An antibody Fv against a DUF2442 domain-containing protein

The starting design is an antibody Fv that lays its second heavy-chain loop, CDR-H2, along a strand of a DUF2442 domain-containing protein from Bacillota. Nothing here is measured: the structures are models, and every verdict on binding comes from a prediction.

Target sequence: MRILKVTPNDDYSILIEFEGGDNILFNMQRLVNTIRYSSLKDIERFKNIRIEDKTIFWQEVDSSKENMMPIMLTLDNILFALRD

Starting design: VH: QVQLVQSGAEVKKPGASVKVSCKASGYTFDDYSISWVRQAPGQGIEWMGWIYIGLTIINYAQKVQGRVTMTTDRSTSTAYMDLRSLRSDDTAVYYCARSGTRSTRPNDDTFGMNVWGQGTTVTVSS VL: DVVMTQSPLSLPVTLGQPASISCRSSQSLVSSSGTIYLNWFQQRPGQSPRRLIYKASNRSSGVPDRFSGSGSGTDFTLKISRVEAEDVGFYYCMQDLGLRYTFGGGTKVEIK

The predicted pose of the binder on its target:
């Protein structure tokens, strides 16, 4: 299962579209209120998404912060491997 | 002991919305998914989607995508299914069912739809 | 979507005799780890469905041992070794491989 597109929304949800037409909606509102993901409360960063294979990256929009810890989620993190 | 108890029957007119509730008890609500299905009179079972409670991850069936919203209230262990722009062919019994996650490995209580609500009859007529 | 085809659509059975219901999927229901994502449900008249079988052959807790499931790949069978009066109703297979779940069309079991 390969990620085709990820669309961020203003309510801190992302729509993940897969090759083949399936999609999931992940509401990250609770996650952005945790310490690890709190920098994604910045809506410009939340919307600054790059996809690599099965991984979603949220890139820094402010170049002065380029040494901060990267924020990413894998498909396995998201789906709990609904299959084995 | 594990139970899903649904809200009562609803009668609606075309164009209205309906919100069905599904209150869970006897297990850790956050650890599971809830699927919603429906069954029109005299027909088979149609899957409408699932919501994984712990991370709030949702998949909607294509046929109802755009008209359905699945939400939860974790403080009351209750799942909701809101179906909008109702049509007469939305007349059905709506069920919630618990599905497990496979964060470790499958077992009896987390695989398939192992626990079902009692059903909620929704009638859409003029 | 994975298409699930059940046969027969209607199955009249004499009490005490065996019954067999077939389910075929349009693609394999076996994951890369060998897990089979095929479930069987019973719906008695006027009741909610209940799960009988998961992973093709595992009986749910409280399901009588006269119910058994078998099969792999795309062909699956539910057997009732000796039909009892309470077994009247509809039986559905369902696949939960991947993100989208689908049910078979159902098989009505009735006493002739």
């Amino acid at each position: 299962m390969r990620i085709l597109k990820v669309t961020p929304n203003d309510d801190y949800s992302i729509l993940i579209e897969f090759e083949g037409g399936d999609n999931i909606l992940f509401n990250m509102q609770r996650l952005v209120n945790t310490i690890r993901y709190s920098s994604l409360k910045d809506i410009e960063r939340f919307k600054n998404i790059r996809i690599e294979d099965k991984t979603i990256f949220w890139q820094e929009v402010d170049s002065s912060k380029e040494n901060m810890m990267p924020i990413m989620l894998t498909l396995d993190n998201i789906l709990f491997a609904l299959r084995d | 002991q594990v139970q899903l108890v649904q809200s009562g029957a609803e009668v609606k007119k075309p164009g209205a919305s309906v919100k069905v509730s599904c209150k869970a008890s006897g297990y850790t609500f956050d650890d599971y998914s809830i699927s919603w299905v429906r069954q029109a009179p005299g027909q088979g079972i149609e899957w409408m989607g699932w919501i994984y409670i712990g991370l709030t991850i949702i998949n909607y069936a294509q046929k109802v995508q755009g008209r359905v919203t699945m939400t939860t209230d974790r403080s009351t262990s209750t799942a909701y299914m809101d179906l909008r722009s109702l049509r007469s062919d939305d007349t059905a019994v709506y069920y919630c069912a618990r599905s497990g996650t496979r964060s470790t490995r499958p077992n009896d209580d987390t695989f398939g739809m192992n626990v079902w609500g009692q059903g909620t009859t929704v009638t859409v007529s003029s | 979507d994975v298409v699930m085809t059940q046969s027969p659509l209607s199955l009249p059975v004499t009490l005490g005799q065996p019954a067999s219901i077939s389910c075929r999927s349009s693609q394999s229901l076996v994951s890369s780890s060998g897990t089979i994502y095929l479930n069987w449900f019973q719906q008695r008249p006027g009741q909610s469905p209940r799960r009988l079988i998961y992973k093709a052959s595992n009986r749910s807790s409280g399901v009588p041992d006269r119910f058994s499931g078998s099969g792999s790949g795309t062909d699956f069978t539910l057997k009732i070794s000796r039909v009892e009066a309470e077994d009247v109703g509809f039986y559905y297979c369902m696949q939960d491989l991947g993100l989208r779940y689908t049910f078979g069309g159902g098989t009505k079991v009735e006493i002739k």

Residues are numbered sequentially along each chain, not by an antibody scheme. Heavy Thr56 and Ile58 pair backbone to backbone with target Asn27 and Leu25, and between them heavy Ile57 rests against target Ile24, Phe26 and Ile78. Light Leu99 covers target Met1, Phe18, Asp22 and Ile24. The target's C-terminal tail, from Phe80 to Asp84, meets side chains from both antibody chains. Each trial modifies the incumbent, the best design so far.

Trial 1 changes heavy serine 103 to methionine, and predicted affinity is about the same. Both residues lie against target Phe80. Methionine is generally a good partner for an aromatic ring, but at this CDR-H3 position it finds no additional partner, and serine stays.

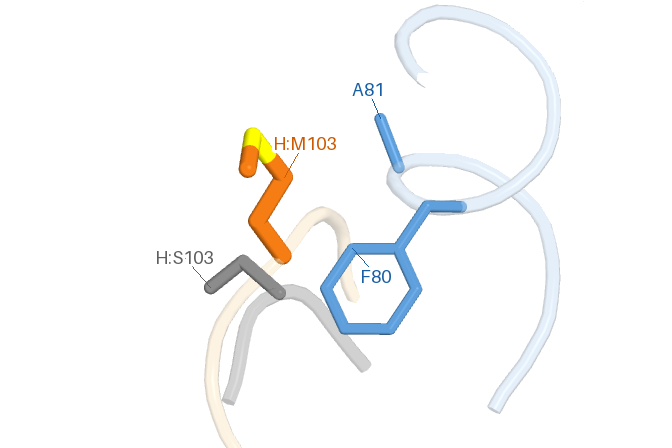
Heavy serine 103 to methionine beside target Phe80 and Ala81, with the old side chain gray, the new one orange and target residues blue. Here and below, any dashes link polar atoms that lie close in one sampled model; the text follows the consensus of the predictions, so the two can differ.

Trial 2 combines heavy glycine 54 to glutamine with light serine 31 to arginine. The predicted effect is neutral, and neither is kept. Heavy position 54 hydrogen-bonds to target Arg30 through its backbone, which glutamine does as well. Light Ser31 has a hydrogen bond to target Asp84, whereas arginine only grazes that residue, so the opposite charges yield no salt bridge.

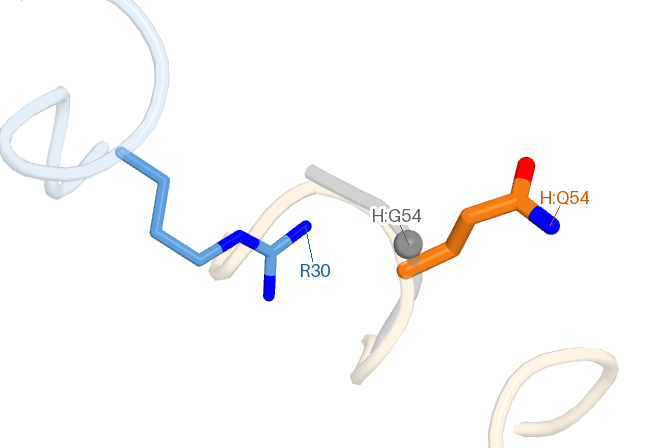
Heavy glycine 54 to glutamine, with target Arg30.

In trial 3, light leucine 97 to tyrosine performs much like the incumbent in silico. Neither side chain holds a lasting contact with the target. Elsewhere, heavy Thr101 and Arg102 settle against target Ala81 and Asp84, while light Leu99 loses target Ile24. These shifts bring no net advantage, and the starting design stands.

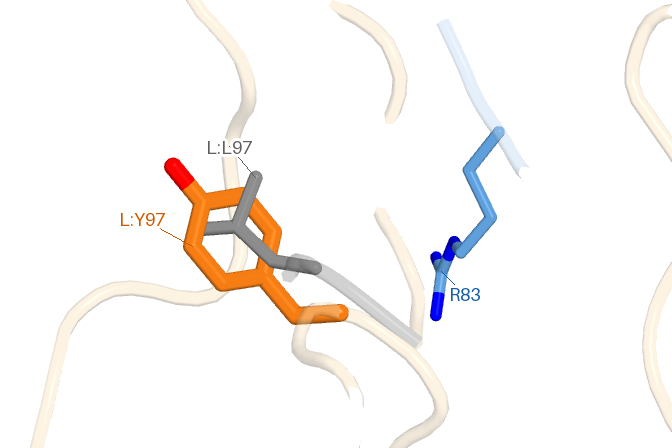
Light leucine 97 to tyrosine, with target Arg83.

Trial 4 changes heavy asparagine 59 to serine, and predicted affinity increases. Asparagine hydrogen-bonds to the backbone of target Asn23, while serine hardly reaches that residue, so the contacts do not explain the gain. One possibility is that a smaller side chain sits more easily at the end of the paired strands. The variant becomes the incumbent.

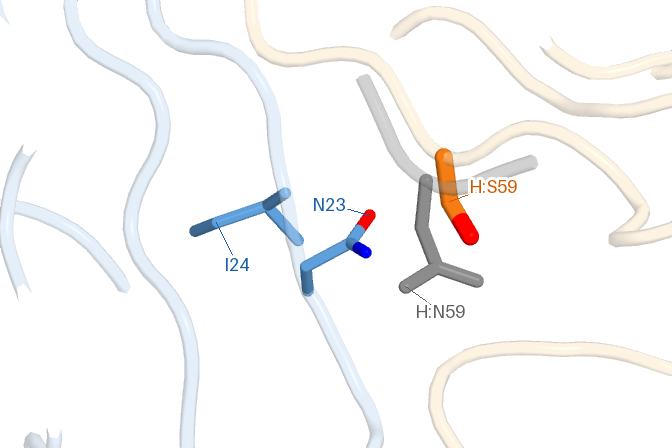
Heavy asparagine 59 to serine, with target Asn23 and Ile24.

Trial 5 pairs heavy threonine 56 to aspartate with heavy serine 103 to arginine, and is computed to make little difference. Aspartate preserves the backbone pairing and packing with target Asn27 and adds a salt bridge to target Arg30. The new arginine lies against target Phe80, which serine only brushes in this incumbent. The cost of stripping water from charged groups may offset these contacts. Neither substitution is retained.

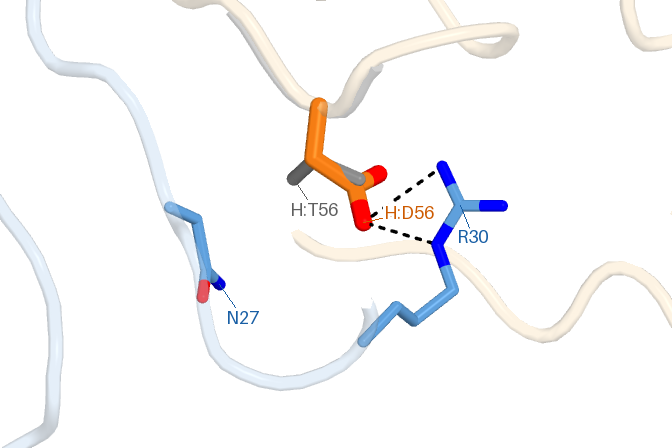
Heavy threonine 56 to aspartate, with target Asn27 and Arg30.

Light tyrosine 37 to arginine, in trial 6, leaves predicted affinity essentially unchanged. Tyrosine packs against target Arg83; arginine gives this up for a glancing contact with target Asp84, while the backbone of light Leu97 gains a hydrogen bond to target Arg83. The tail appears to trade one contact for another, and tyrosine remains.

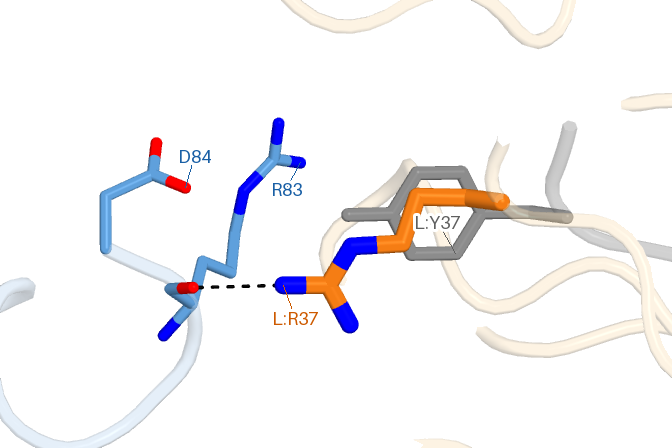
Light tyrosine 37 to arginine, with target Arg83 and Asp84.

Trial 7 changes heavy isoleucine 58 to phenylalanine. The predicted effect is strongly negative. Isoleucine both packs against target Leu25 and pairs with its backbone, but the variant cannot be placed on the target with confidence. Beta-branched side chains favor an extended strand, and a bulky ring may fit too poorly here to let the backbones meet. Isoleucine is kept.

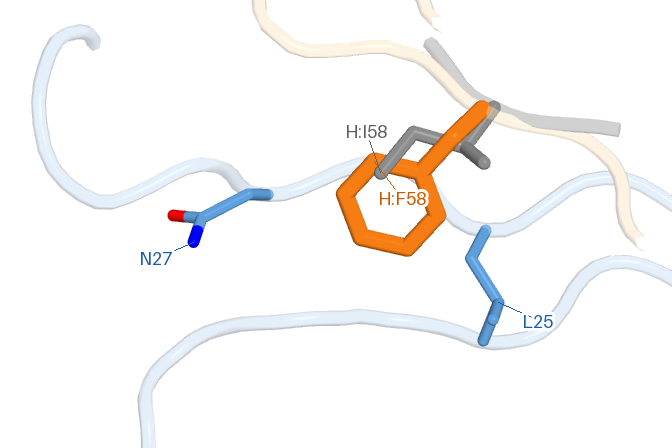
Heavy isoleucine 58 to phenylalanine, with target Leu25 and Asn27.

Trial 8 joins heavy threonine 56 to aspartate with heavy isoleucine 58 to phenylalanine, and underperforms the incumbent in silico by a wide margin. The original residues pair with target Asn27 and Leu25, while the variant has no reliable binding mode and is dropped. Phenylalanine is the likely cause, since it produces a similar loss alone and aspartate is tolerated in trial 5.

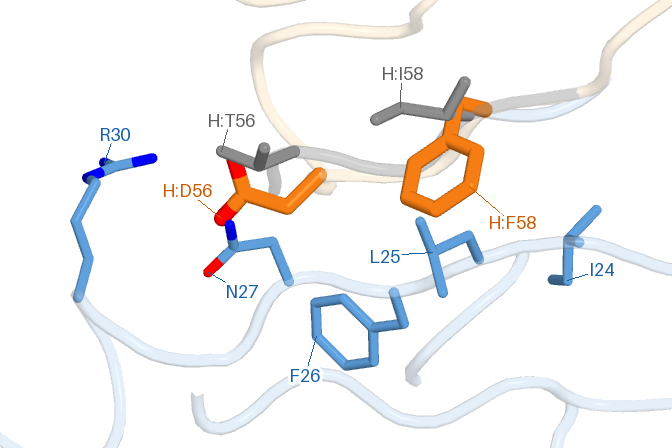
Heavy threonine 56 to aspartate and isoleucine 58 to phenylalanine, overlaid on the incumbent's pose, with target Ile24 through Asn27 and Arg30.

In trial 9, heavy isoleucine 58 to phenylalanine accompanies light serine 32 to arginine, and predicted affinity decreases sharply. Light Ser32 has no persistent target contact to lose, and the variant's placement is too uncertain to show what arginine does. Disturbance of the heavy chain's pairing with target Leu25 is again the simplest reading. The incumbent holds.

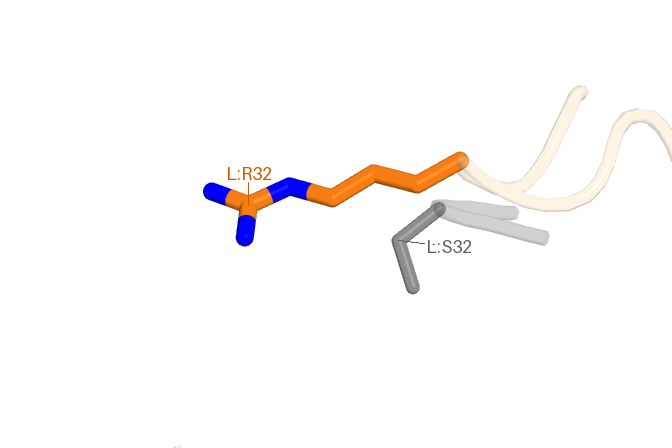
Light serine 32 to arginine, overlaid on the incumbent's pose, with no target residue near enough to draw.

Trial 10 makes two heavy-chain substitutions, isoleucine 57 to valine and arginine 102 to proline. Together they are computed to be favorable. Valine, one carbon smaller, keeps the contacts with target Ile24, Phe26 and Ile78. Heavy Arg102 lies against target Ala81 and Leu82 and hydrogen-bonds to the latter's backbone; proline instead rests on target Leu79 and Arg83 and forms a backbone-to-backbone hydrogen bond with target Phe80.

Other contacts appear alongside. The backbone of heavy Thr101 bonds to target Arg83, heavy Ser103 bonds to the backbone of target Ile78, and light Leu99 reaches target Leu79. Proline restricts backbone rotation and may hold CDR-H3 in a shape that suits the tail, although the trial does not separate its effect from that of valine. Both pass into the new incumbent.

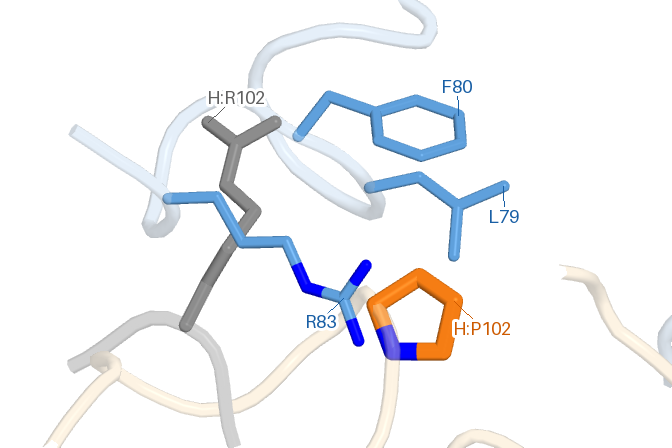
Heavy arginine 102 to proline, with the earlier binder overlaid on the variant's pose, beside target Leu79, Phe80 and Arg83.

Trial 11, heavy proline 102 to isoleucine with heavy arginine 105 to leucine, is expected to hurt greatly. No dependable pose emerges, and the pair is discarded. Because heavy Arg105 has no stable target contact while proline engages target Leu79, Phe80 and Arg83, losing proline is the more plausible cause, though leucine could also alter the loop.

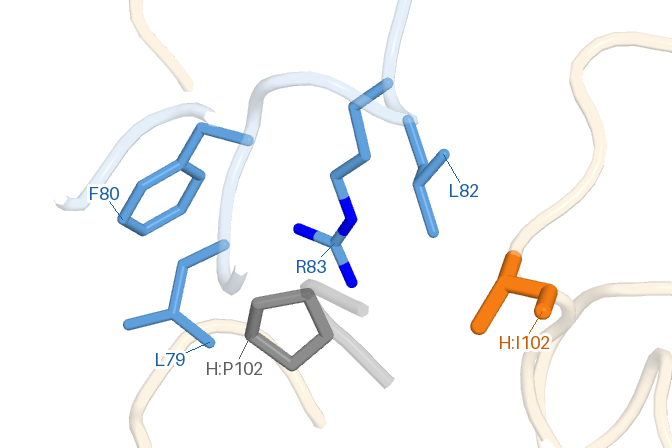
Heavy proline 102 to isoleucine, overlaid on the incumbent's pose, with target Leu79, Phe80, Leu82 and Arg83.

Trial 12 changes heavy proline 106 to phenylalanine and light leucine 99 to tryptophan. The combination is computed to be highly unfavorable and is not kept. In the incumbent, heavy Pro106 only skims target Leu82, while light Leu99 nestles among target Met1, Phe18, Asp22, Ile24 and Leu79. The variant has no well-defined placement. Tryptophan may overfill that patch, removing proline may reshape CDR-H3, or both may happen.

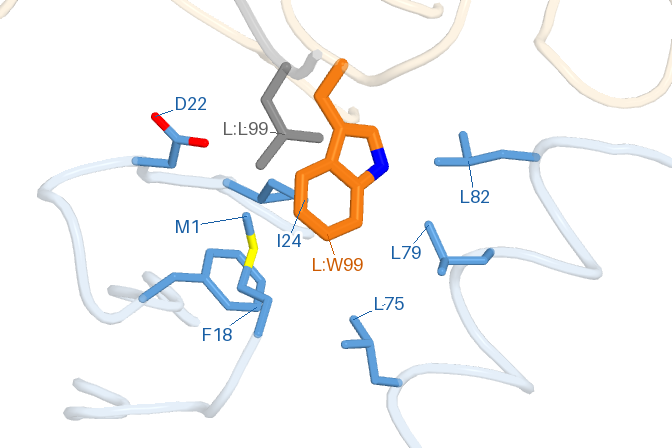
Light leucine 99 to tryptophan, with target Met1, Phe18, Asp22, Ile24, Leu75, Leu79 and Leu82.

With light leucine 99 to isoleucine, trial 13 has a neutral predicted effect. Isoleucine retains target Met1, Phe18 and Ile24 but loses Asp22 and Leu79, and heavy Pro102 no longer packs against target Arg83. An aliphatic side chain of the same size seems sufficient to cover the hydrophobic center of the patch. Leucine stays.

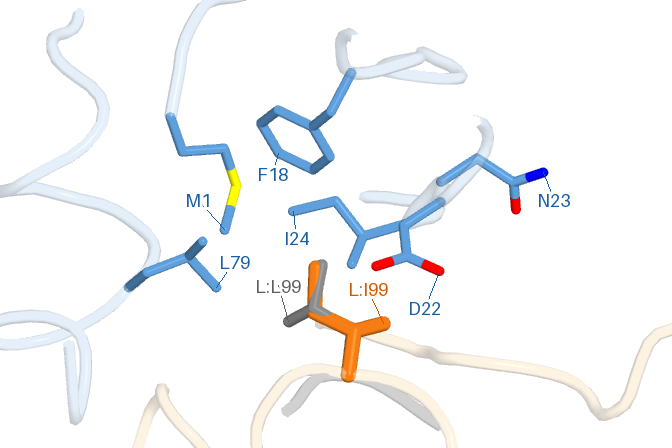
Light leucine 99 to isoleucine, with target Met1, Phe18, Asp22, Asn23, Ile24 and Leu79.

Trial 14 changes heavy threonine 56 to isoleucine and roughly matches the incumbent in silico, without replacing it. The hydrogen bond that threonine now makes to target Arg30 disappears, but backbone pairing and packing with target Asn27 survive, and light Ser32 gains a bond to target Asp84. Together with trial 5, this suggests that the backbone matters more than the side chain at heavy position 56.

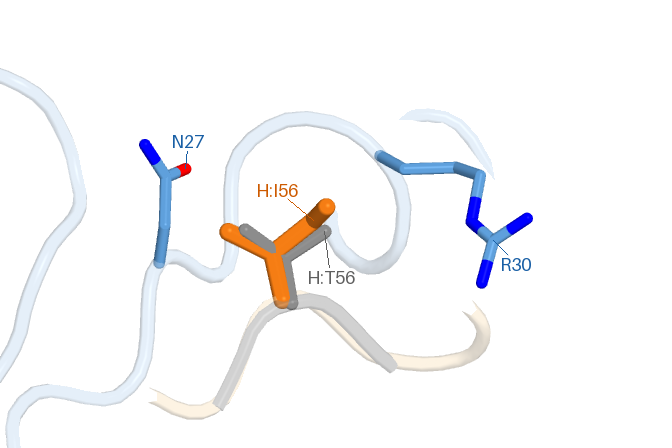
Heavy threonine 56 to isoleucine, with target Asn27 and Arg30.

Trial 15 combines heavy serine 59 to glutamate with heavy proline 102 to alanine, and predicted affinity decreases steeply. The variant finds no trustworthy pose and is set aside. Glutamate puts length and charge where serine lightly touches target Asn23 and Ile24, while alanine removes the ring that rests on target Leu79 and Arg83. Either could account for the loss.

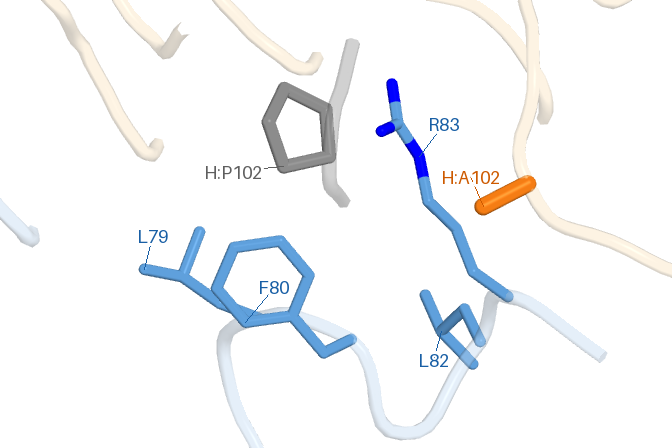
Heavy proline 102 to alanine, overlaid on the incumbent's pose, with target Leu79, Phe80, Leu82 and Arg83.

Heavy arginine 105 to lysine, in trial 16, is expected neither to help nor to hurt. Arginine has no settled partner on the target, and lysine makes only marginal contact with target Phe80. The substitution preserves charge at an apparently peripheral position and is not adopted.

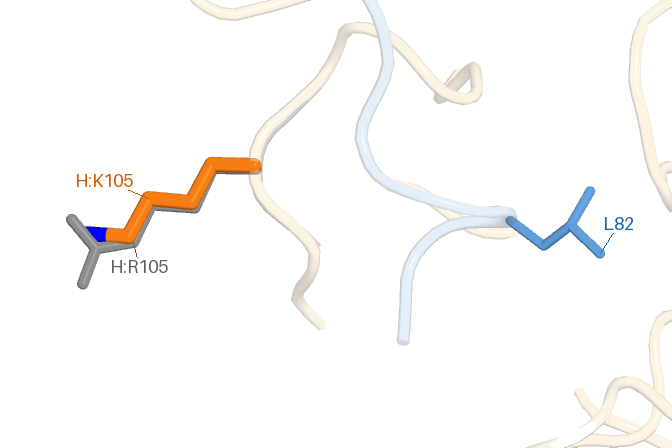
Heavy arginine 105 to lysine, with target Leu82.

Trial 17 changes heavy serine 103 to leucine, and the predicted effect is negative. Leucine exchanges serine's hydrogen bond to the backbone of target Ile78 for packing against target Ile78 and Leu79. Heavy Pro102 shifts its backbone bond from target Phe80 to Arg83 and stops packing against the latter, the backbone of heavy Thr110 gains a bond to target Arg83, and light Leu99 loses target Leu79.

Size alone is an unlikely explanation, because methionine and arginine are tolerated here in earlier designs. Serine probably becomes valuable once the loop adopts the arrangement seen in trial 10, where it can reach the target backbone. It is retained.

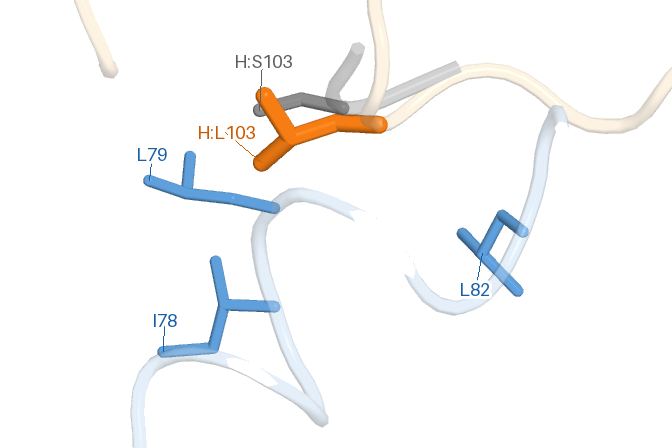
Heavy serine 103 to leucine, with target Ile78, Leu79 and Leu82.

The best design overall comes from trial 10 and carries heavy asparagine 59 to serine, isoleucine 57 to valine and arginine 102 to proline. It far outperforms the starting design in silico, and its interface is predicted with confidence.

Final design: VH: QVQLVQSGAEVKKPGASVKVSCKASGYTFDDYSISWVRQAPGQGIEWMGWIYIGLTVISYAQKVQGRVTMTTDRSTSTAYMDLRSLRSDDTAVYYCARSGTPSTRPNDDTFGMNVWGQGTTVTVSS VL: DVVMTQSPLSLPVTLGQPASISCRSSQSLVSSSGTIYLNWFQQRPGQSPRRLIYKASNRSSGVPDRFSGSGSGTDFTLKISRVEAEDVGFYYCMQDLGLRYTFGGGTKVEIK

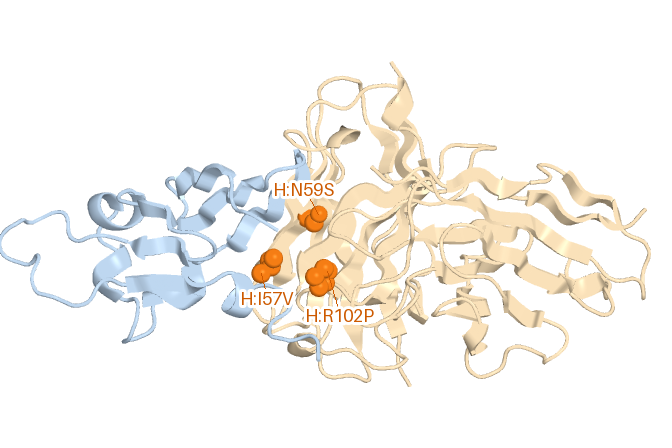
The whole final complex, with the target pale blue, the binder pale orange and side chains that differ from the start as orange spheres.

The predictions favor a binder that pairs a strand with target Leu25 through Asn27. Heavy position 56 accepts varied side chains, position 57 suits valine or isoleucine against a hydrophobic surface, position 58 strongly prefers isoleucine to phenylalanine, and position 59 does better with a small serine than with asparagine. Light position 99 suits leucine or isoleucine over target Met1, Phe18 and Ile24. Against target Ile78 through Arg83, the favored loop has proline at heavy position 102, though only ever tested alongside other substitutions, and a hydrogen-bonding serine at 103.

The predictions argue against phenylalanine at heavy position 58 and, in that loop, leucine at 103. They also disfavor the combinations that remove heavy Pro102 or place large aromatics at heavy position 106 and light position 99. Added charges near target Arg30 and Asp84 bring no predicted gain, so the models point toward backbone hydrogen bonds supported by compact, well-fitted side chains.